# Fitting a minibinder to a DUF1902 domain

A tryptophan on a β-strand is the landmark of this site, with a phenylalanine and a helix-borne histidine nearby. The target is a DUF1902 domain-containing protein from Alphaproteobacteria, and the binder is a helical miniprotein of 93 residues.

Target: MGSLKSRRKSFTFNERTLEIRVVFDDDAEWTTWVYEDGHRLAAVASIEHETVVEGLTQGNDVIGDLIEASVSDVLAGDVELPPRKVS

Starting binder: SKEERERRDRAVYIMLANMLTPDAQDALADVKGQFARATTEEEANAIKSATIKKSPAEMTARDFILHTGALLYLHKVAMKRLRKALGLPDPDN

Structure prediction before any mutation:
């Protein structure tokens, strides 16, 4: 398993280039966030560290699965995003 | 039960500690010493936060996940010790 910083997924939605990134916090949760142009826009999903640990010991990539599920949620229109800047 | 959860938590801690690389085992031992020296809950919380901030740059993702699991157990044990020393009840959550 490589660096945590490489665990990201870029995709296109409504002509916007977005990226799901994962963040770990002191409350022992992993949260996926939508980013655009390096700016954090919205939280998508969270999972407890205990679940990530259990998955790892069983050979499962829980963080990877959470990222994929988060991309799906955004593509489905289930995540409210701020309006795109008008150029 | 509370007793069953505590036995499970300790067993998980032992397993995670044994799965670490030698360098990460050394890091965990250092953090364990820091918690043992902590005299306030604020110090214990600062140890946890500082360790979490530092670890991604010093570990593989695998070691970070395992080490952080062990770290959280050590923090929980330290907080129980420090609260008991002040005569405070254990938190419900």
């Amino acid at each position: 398993m490589g660096s945590l910083k490489s665990r990201r997924k870029s995709f296109t939605f409504n002509e916007r280039t977005l990226e799901i990134r994962v963040v770990f916090d002191d409350d022992a949760e992993w949260t996926t966030w939508v980013y655009e142009d390096g700016h954090r826009l919205a939280a998508v999903a969270s999972i407890e560290h205990e679940t990530v640990v259990e998955g790892l010991t069983q050979g499962n990539d829980v963080i990877g699965d959470l990222i994929e599920a988060s991309v799906s949620d955004v593509l489905a229109g289930d995540v409210e995003l701020p309006p795109r800047k008008v150029s | 039960s509370k007793e069953e959860r505590e036995r499970r938590d300790r067993a998980v801690y032992i397993m995670l500690a044994n799965m670490l690389t030698p360098d990460a085992q050394d890091a965990l031992a250092d953090v364990k010493g820091q918690f043992a020296r902590a005299t306030t809950e604020e110090e214990a919380n600062a140890i946890k936060s500082a360790t979490i901030k530092k670890s991604p740059a010093e570990m593989t993702a695998r070691d970070f996940i395992l080490h952080t699991g062990a770290l959280l157990y050590l923090h929980k044990v330290a907080m129980k010790r420090l609260r008991k020393a002040l005569g405070l009840p254990d938190p419900d959550n």

Every structure here, and every change in binding, is computed rather than measured. Each variant alters several binder residues in the current lead, initially the starting design, and is compared with that lead.

## Leu16Phe + Lys48Arg + Arg62Asp

Leu16, in binder helix 1, rests on target Val53. Lys48, in helix 3, hydrogen-bonds to the backbone of target Asp26, and Arg62, in helix 4, lies against target Leu56. Do these substitutions give better affinity than the current lead has?

Prediction: No, much poorer affinity.

The variant has no reliable placement on the target. A bulkier ring at 16 or the charge reversal at 62 could be responsible, but their effects cannot be separated.

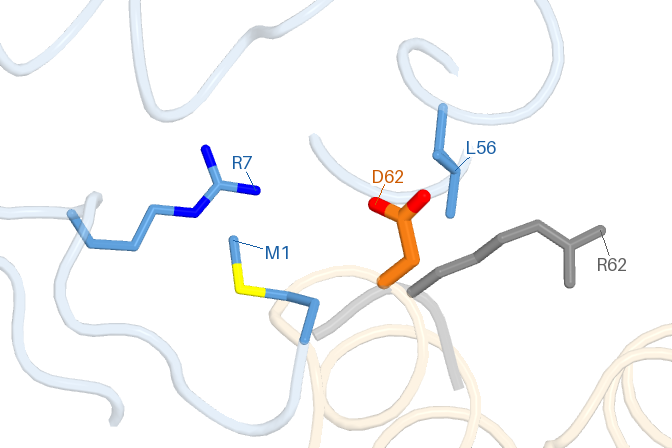
Arg62Asp near target Met1, Arg7 and Leu56, with the old side chain gray, the new one orange and target residues blue. Only one of the repeated predictions is pictured each time, with dashes for its possible hydrogen bonds; the text follows the consensus of the predictions, so the two can differ.

## Arg8Gln + Leu16Gly + Ala61Lys + Phe64Val

Binder Arg8 forms a salt bridge with target Glu50, while Leu16 covers target Val53. In helix 4, Ala61 meets target Met1, Gly2 and Leu4, and Phe64 contacts target Leu4, Phe24 and Trp30. Would you expect affinity to go up or down?

Prediction: Down, sharply.

No dependable complex emerges. Removing a salt bridge while shrinking two hydrophobic side chains plausibly leaves too little to hold the partners together.

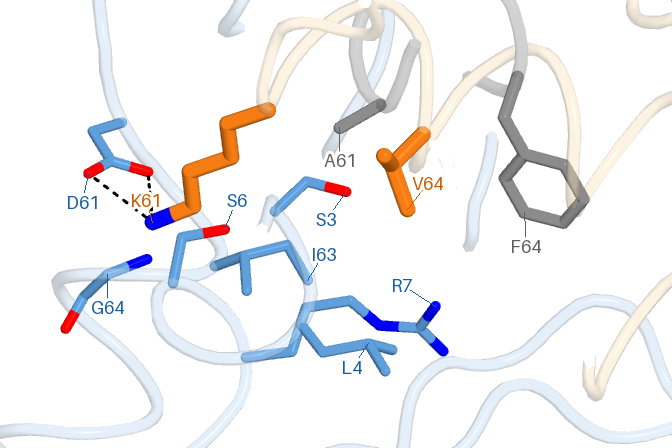
Ala61Lys and Phe64Val with target Leu4, Arg7, Asp61 and Ile63.

## Leu16Ile + Ser49Asn + Arg62Val + Leu66Val

Binder Leu16 touches target Val53, Ser49 hydrogen-bonds to target Asp26, and Arg62 and Leu66 flank target Leu56. If these were the only differences, would binding remain the same?

Prediction: No, it would decrease greatly.

The binder's position is again uncertain. Isoleucine and valine branch close to the backbone, so they may fit these helical positions poorly, and valine has less reach.

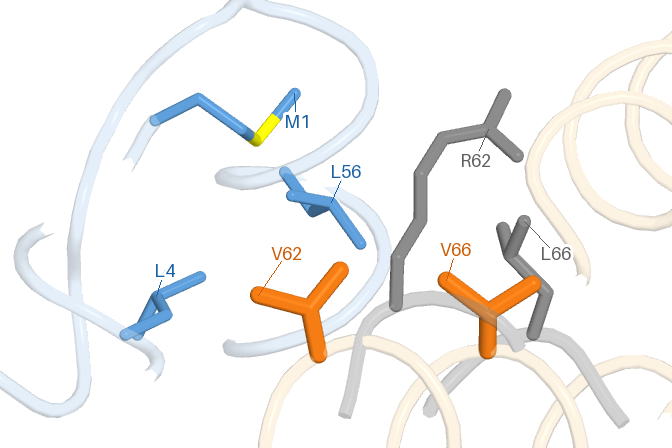
Arg62Val and Leu66Val beside target Met1, Leu4 and Leu56.

## Val12Lys + Thr60Asn + Ala61Glu

Val12, in binder helix 1, has no lasting contact, and loop residue Thr60 only grazes target Met1 and Gly2. Ala61 sits on target Met1 and Leu4 and shares a backbone hydrogen bond with Gly2. Does this set improve affinity?

Prediction: Yes, better affinity. This variant becomes the current lead.

Lys12 forms salt bridges with target Glu50 and Glu54. Glu61 gives up the Met1 and Gly2 contacts, but keeps Leu4 and pairs with target Arg7. Asn60 makes no steady contact. Complementary charges probably explain the gain, though neither new charge is tested alone.

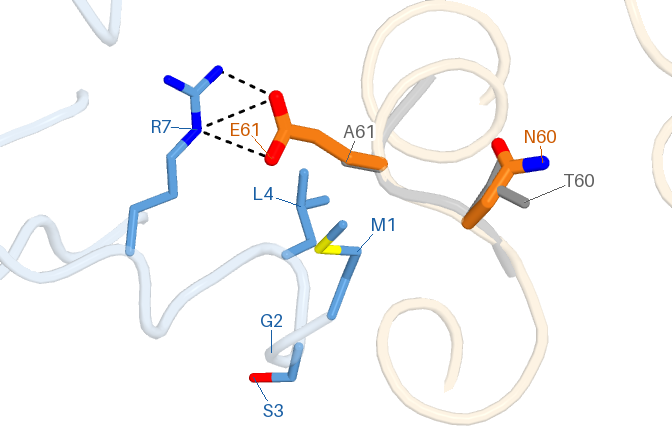
Ala61Glu and Thr60Asn near target Met1, Gly2, Leu4 and Arg7.

## Met15Arg + Lys48Ser + Glu61His + Gly69Ala

In this lead, binder Met15 brushes target Thr57 and Lys48 brushes target Asp26. Glu61 pairs with target Arg7, and Gly69, in helix 4, makes a backbone hydrogen bond to target His49. Which way does affinity move?

Prediction: Down, a long way.

Arg15 and Ser48 find no steady partners, and binder Ser49 loses its bond to target Asp26. His61 touches target Trp30 and hydrogen-bonds to Arg7, but the salt bridge is gone. Ala69 only skims target His49 and Val53, suggesting that even a methyl group may hinder this close approach.

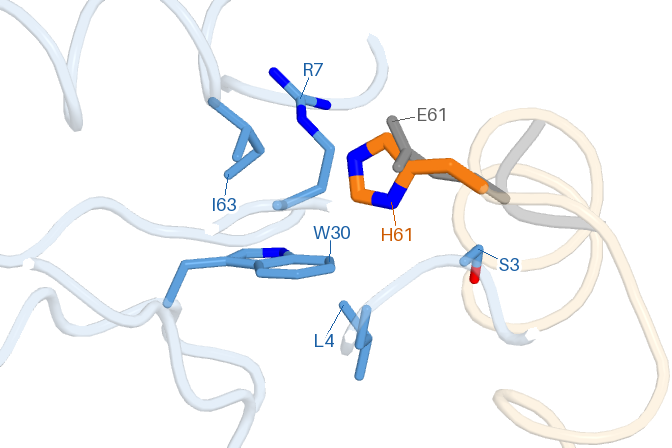
Glu61His among target Leu4, Arg7, Trp30 and Ile63.

## Glu3Lys + Pro56Met + Met59Phe + Thr68Val

Binder Glu3 (helix 1), Pro56 (helix 3) and Met59 (a loop) have no steady target contacts. Thr68, in helix 4, lies against target Phe24 and His49. With these changes, would binding stay the same?

Prediction: No, it would increase. This variant is now the current lead.

Met56 reaches target Phe24, Val68 keeps threonine's partners, and binder Ile65 gains contact with target Trp30. Lys3 and Phe59 stay clear of the interface. Valine replaces threonine's hydroxyl with a methyl group, so together with methionine it likely gives Phe24 a more hydrophobic cover.

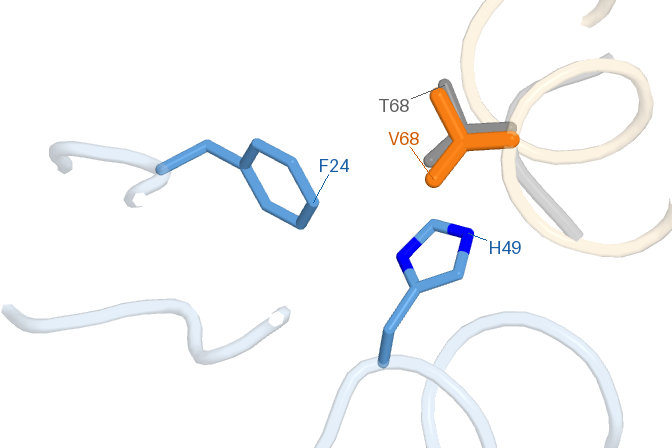
Thr68Val against target Phe24 and His49.

## Glu61Met + Phe64Lys + Ile65Met + Val68Ile

All lie in binder helix 4. Glu61 pairs with target Arg7, Phe64 contacts target Phe24 and Trp30, and Val68 meets target Phe24 and His49. Ile65 nestles among target Trp30, His49, Val52, Val53 and Leu56. Is affinity better after these substitutions?

Prediction: No, far poorer.

The model cannot place this binder with confidence. Putting a charged lysine against aromatic rings is a likely cost, as is removing the partner of target Arg7.

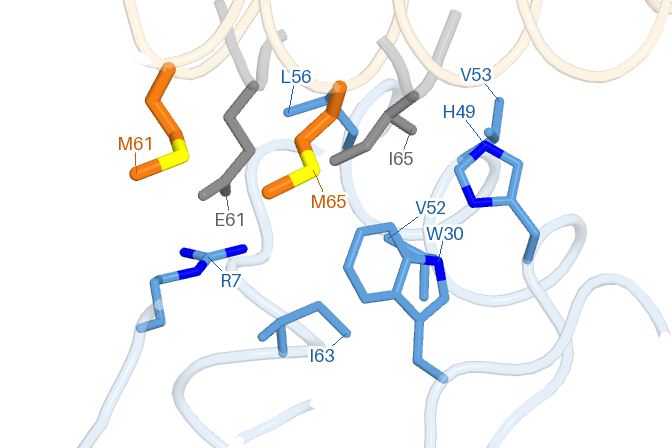
Ile65Met and Glu61Met with target Arg7, Trp30, His49, Val52 and Leu56.

## Ser49Tyr + Glu61Ser + Ile65Leu

Binder Ser49 hydrogen-bonds to target Asp26. Glu61 bridges to target Arg7, although it also lies near the like-charged target Asp61, and Ile65 fills the hollow beside target Trp30. In your opinion, does affinity rise or fall?

Prediction: It falls steeply.

Tyr49 leans on target Asp26 without the hydrogen bond, and Ser61 bonds to target Ser3 instead of Arg7. Leu65 trades target Val53 for Leu4, while binder Met15 settles on target Thr57. The new contacts apparently cannot make up for those lost.

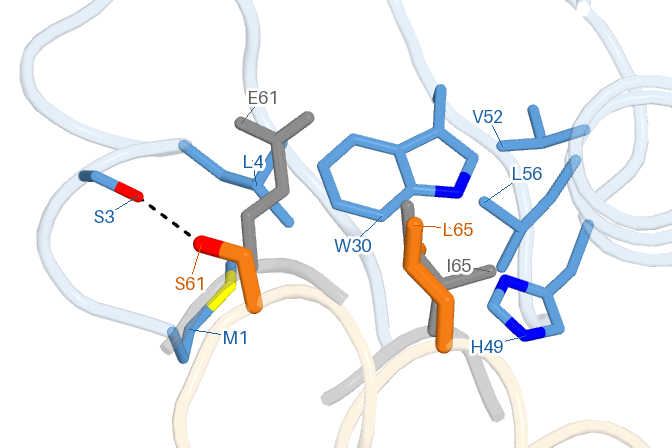
Ile65Leu and Glu61Ser near target Ser3, Leu4, Trp30, His49 and Leu56.

## Leu16Gln + Glu61Asp + Ile65Leu

Binder Leu16 and Ile65 both touch target Val53, and Glu61 reaches target Arg7. Would these substitutions leave binding unchanged?

Prediction: No, it would decrease greatly.

Gln16 still touches target Val53, but with a polar side chain, and Leu65 again exchanges Val53 for Leu4. Binder Met56 picks up target Lys5. Asp61 hydrogen-bonds to target Ser3 and the Leu4 backbone. It retains the negative charge yet, one carbon shorter, seems unable to reach Arg7.

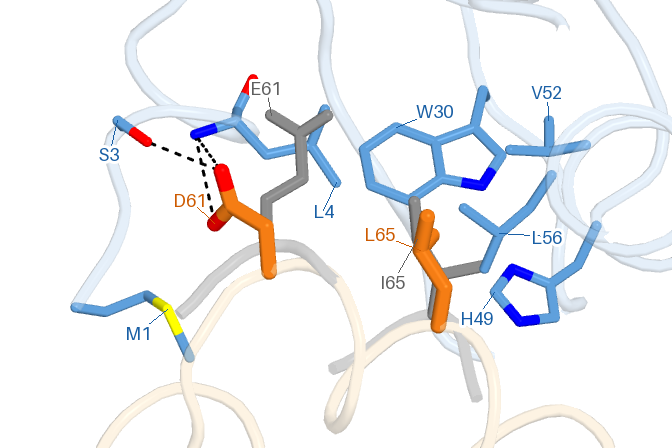
Ile65Leu and Glu61Asp near target Ser3, Leu4, Trp30 and Val52.

## Lys48Tyr + Phe64His + Ile65Arg + Val68Asn

Binder Lys48 bonds to the backbone of target Asp26, while Phe64, Ile65 and Val68 together cover target Phe24, Trp30 and His49. Does this variant have better affinity?

Prediction: No, much poorer affinity.

No convincing binding arrangement appears. Burying polar or charged groups costs them their contact with water, and this largely hydrophobic patch probably offers little in return.

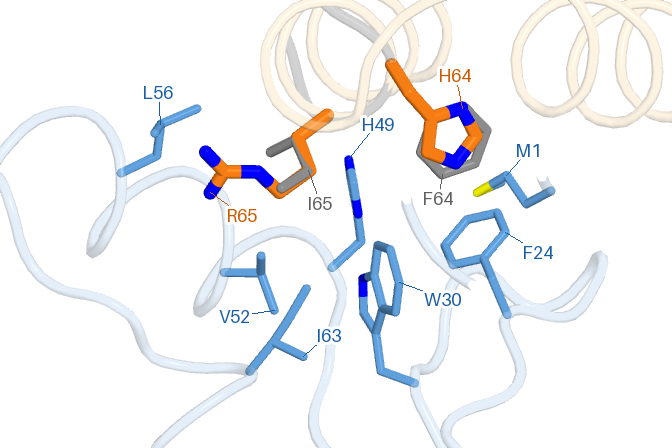
Ile65Arg and Phe64His, laid onto the earlier design's pose, with target Phe24, Trp30, His49 and Leu56.

## Met56Tyr + Glu61Trp + Arg62Val + Ile65Phe

Binder Met56 touches target Phe24, Glu61 pairs with target Arg7, and Arg62 and Ile65 both contact target Leu56. Do these changes push affinity up or down?

Prediction: Down, heavily.

The complex is too uncertain to show new contacts. Large, rigid rings may crowd the site, and tryptophan cannot supply glutamate's charge.

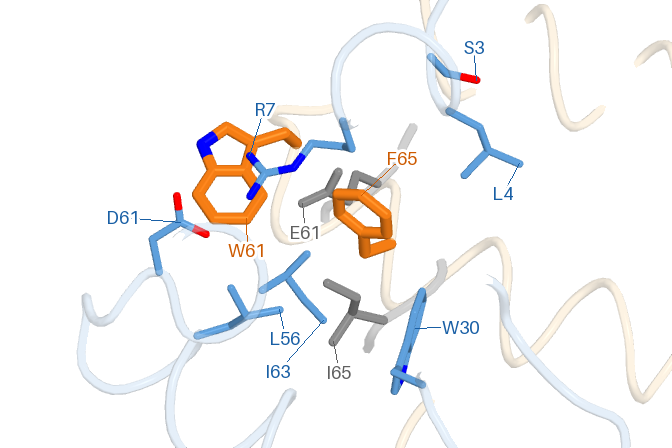
Ile65Phe and Glu61Trp with target Leu4, Arg7, Trp30 and Leu56.

## Lys12His + Met56Tyr + Glu61Gln + Ile65Trp

Binder Lys12 and Glu61 form salt bridges with target Glu50 and Arg7, respectively. Met56 rests on target Phe24, and Ile65 on target Trp30 and its neighbors. Would binding hold steady?

Prediction: No, it would drop sharply.

This variant also lacks a trustworthy placement. Glutamine is neutral and histidine mostly so, which probably removes both charge pairs, and tryptophan may be too large for position 65.

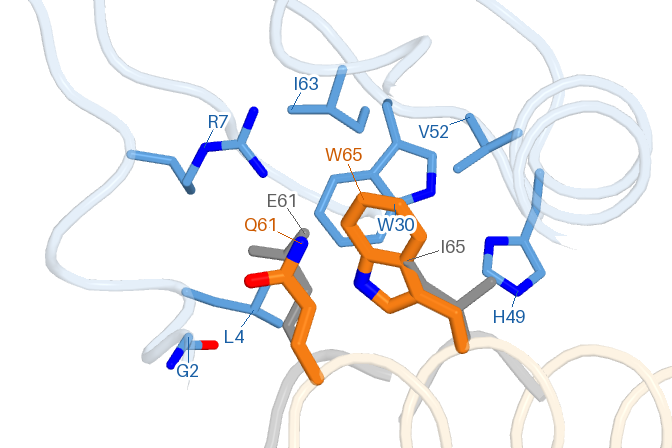
Ile65Trp and Glu61Gln with target Arg7, Trp30, His49 and Val52.

## Phe59Trp + Ile65Val + Leu66Ala

Binder Phe59 has no steady contact. Ile65 spans the hollow from target Trp30 to Leu56, and Leu66 also touches target Leu56. Do these substitutions raise affinity?

Prediction: No, poorer affinity.

Val65 loses target Trp30 but keeps its other partners. Ala66 scarcely reaches target Leu56, and Trp59 only grazes target Leu4. Helix 1 contacts also change: Lys12 gains target Val53, Met15 gains target Thr57, and Met19 moves from Thr57 to Leu56. The smaller side chains likely leave the interface underfilled.

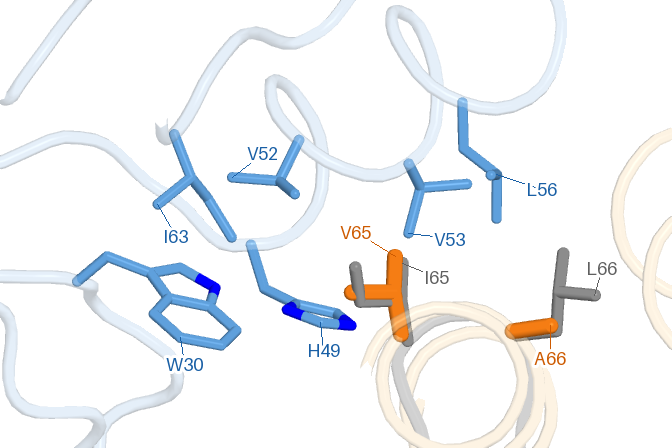
Ile65Val and Leu66Ala beside target Trp30, His49, Val53 and Leu56.

## Lys12Leu + Glu61Ile + Phe64Leu

Binder Lys12 pairs with target Glu50, Glu61 pairs with target Arg7, and Phe64 lies against target Phe24 and Trp30. Where do you think affinity goes?

Prediction: Far down.

Leu12 just brushes target Val53, whereas Ile61 contacts target Met1, Gly2, Leu4, Trp30 and Ile63. Leu64 keeps both aromatic partners. Binder Ile52 and Arg62 gain target Asp26 and Met1, respectively, while Met19 loses target Thr57. The added packing seems a poor exchange for the salt bridges, though the smaller residue at 64 may also matter.

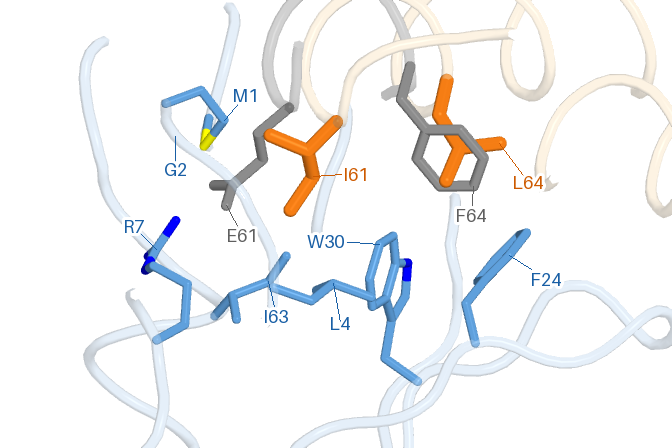
Glu61Ile and Phe64Leu with target Leu4, Arg7, Phe24 and Trp30.

## Lys48Asn + Asn60Lys + Leu66Glu + Gly69Phe

Binder Lys48 bonds to the backbone of target Asp26, and Asn60 has no steady partner. Leu66 touches target Leu56, and the Gly69 backbone bonds to target His49. Would binding be the same with these substitutions?

Prediction: No, it would be much weaker.

No credible placement is found. Phenylalanine may not fit where glycine lets the helix approach closely, and glutamate is a poor match for target Leu56.

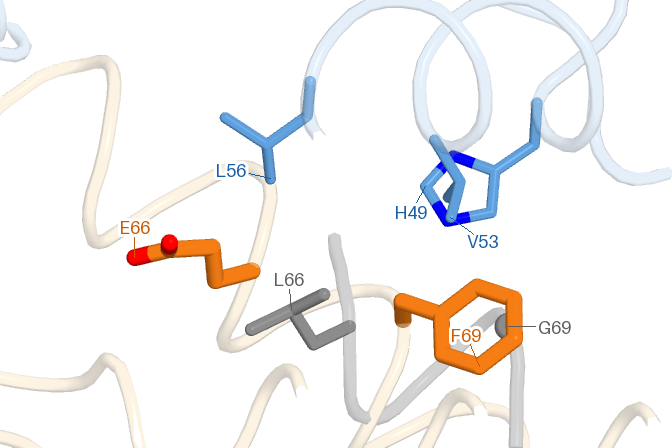
Gly69Phe and Leu66Glu near target His49, Val53 and Leu56.

## Arg62Asp + Phe64Trp + Ile65Leu

Binder Arg62 lies on target Leu56, Phe64 on target Phe24 and Trp30, and Ile65 between target Trp30 and Val53. Does this combination give better affinity?

Prediction: No, far poorer affinity.

Asp62 and Trp64 keep their predecessors' partners. Leu65 swaps target Val53 for Ile63, and binder Met56 loses target Phe24. These modest changes do not fully explain so large a drop, although every Leu65 variant loses its contact with Val53.

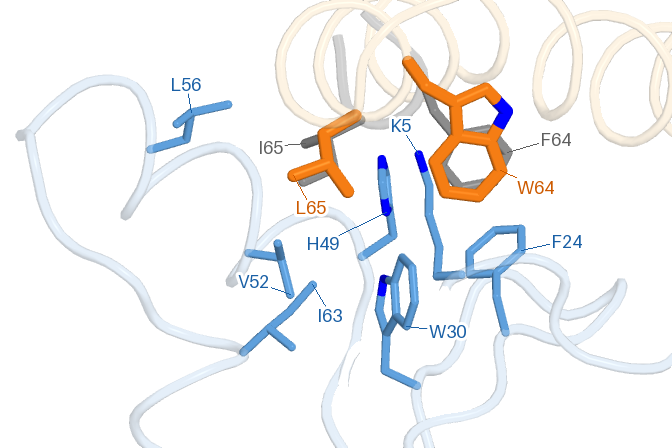
Ile65Leu and Phe64Trp among target Phe24, Trp30, His49 and Ile63.

## What this target wants

The best design carries Val12Lys + Thr60Asn + Ala61Glu together with Glu3Lys + Pro56Met + Met59Phe + Thr68Val. Its interface is modelled with confidence, and its predicted binding is far better than that of the starting design.

Final binder: SKKERERRDRAKYIMLANMLTPDAQDALADVKGQFARATTEEEANAIKSATIKKSMAEFNERDFILHVGALLYLHKVAMKRLRKALGLPDPDN

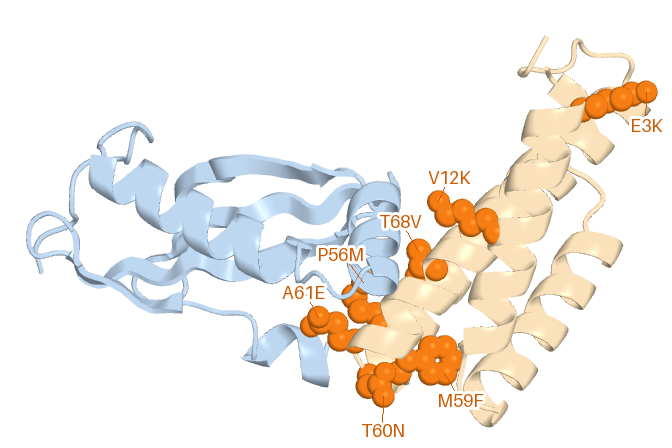
The final complex, with the target pale blue, the binder pale orange and side chains that differ from the start as orange spheres.

Because substitutions always come in groups, preferences at single positions are inferences. The predictions favor a closely fitted hydrophobic face on binder helix 4: Phe64 against target Phe24 and Trp30, Ile65 between target Trp30 and Val53, Leu66 on target Leu56, and Val68 on target Phe24 and His49. Gly69 appears to leave room for a backbone hydrogen bond to His49. Binder Leu16 and Met19 extend the packing to target Val53 and Thr57, while Ile52 and Met56 help cover Phe24.

Around this core, the predictions favor long, complementary charges, with binder Lys12 facing target Glu50 and binder Glu61 facing target Arg7. They also favor keeping binder Lys48 and Ser49 as hydrogen-bond donors to target Asp26, and Arg62 along target Leu56. They argue against polar groups in the core, larger rings at 64 or 65, side chains at 69, and trading salt bridges for extra packing. Even variants containing swaps as mild as Ile65Leu or Glu61Asp fare much worse in the predictions, suggesting that shape and reach matter alongside chemical class.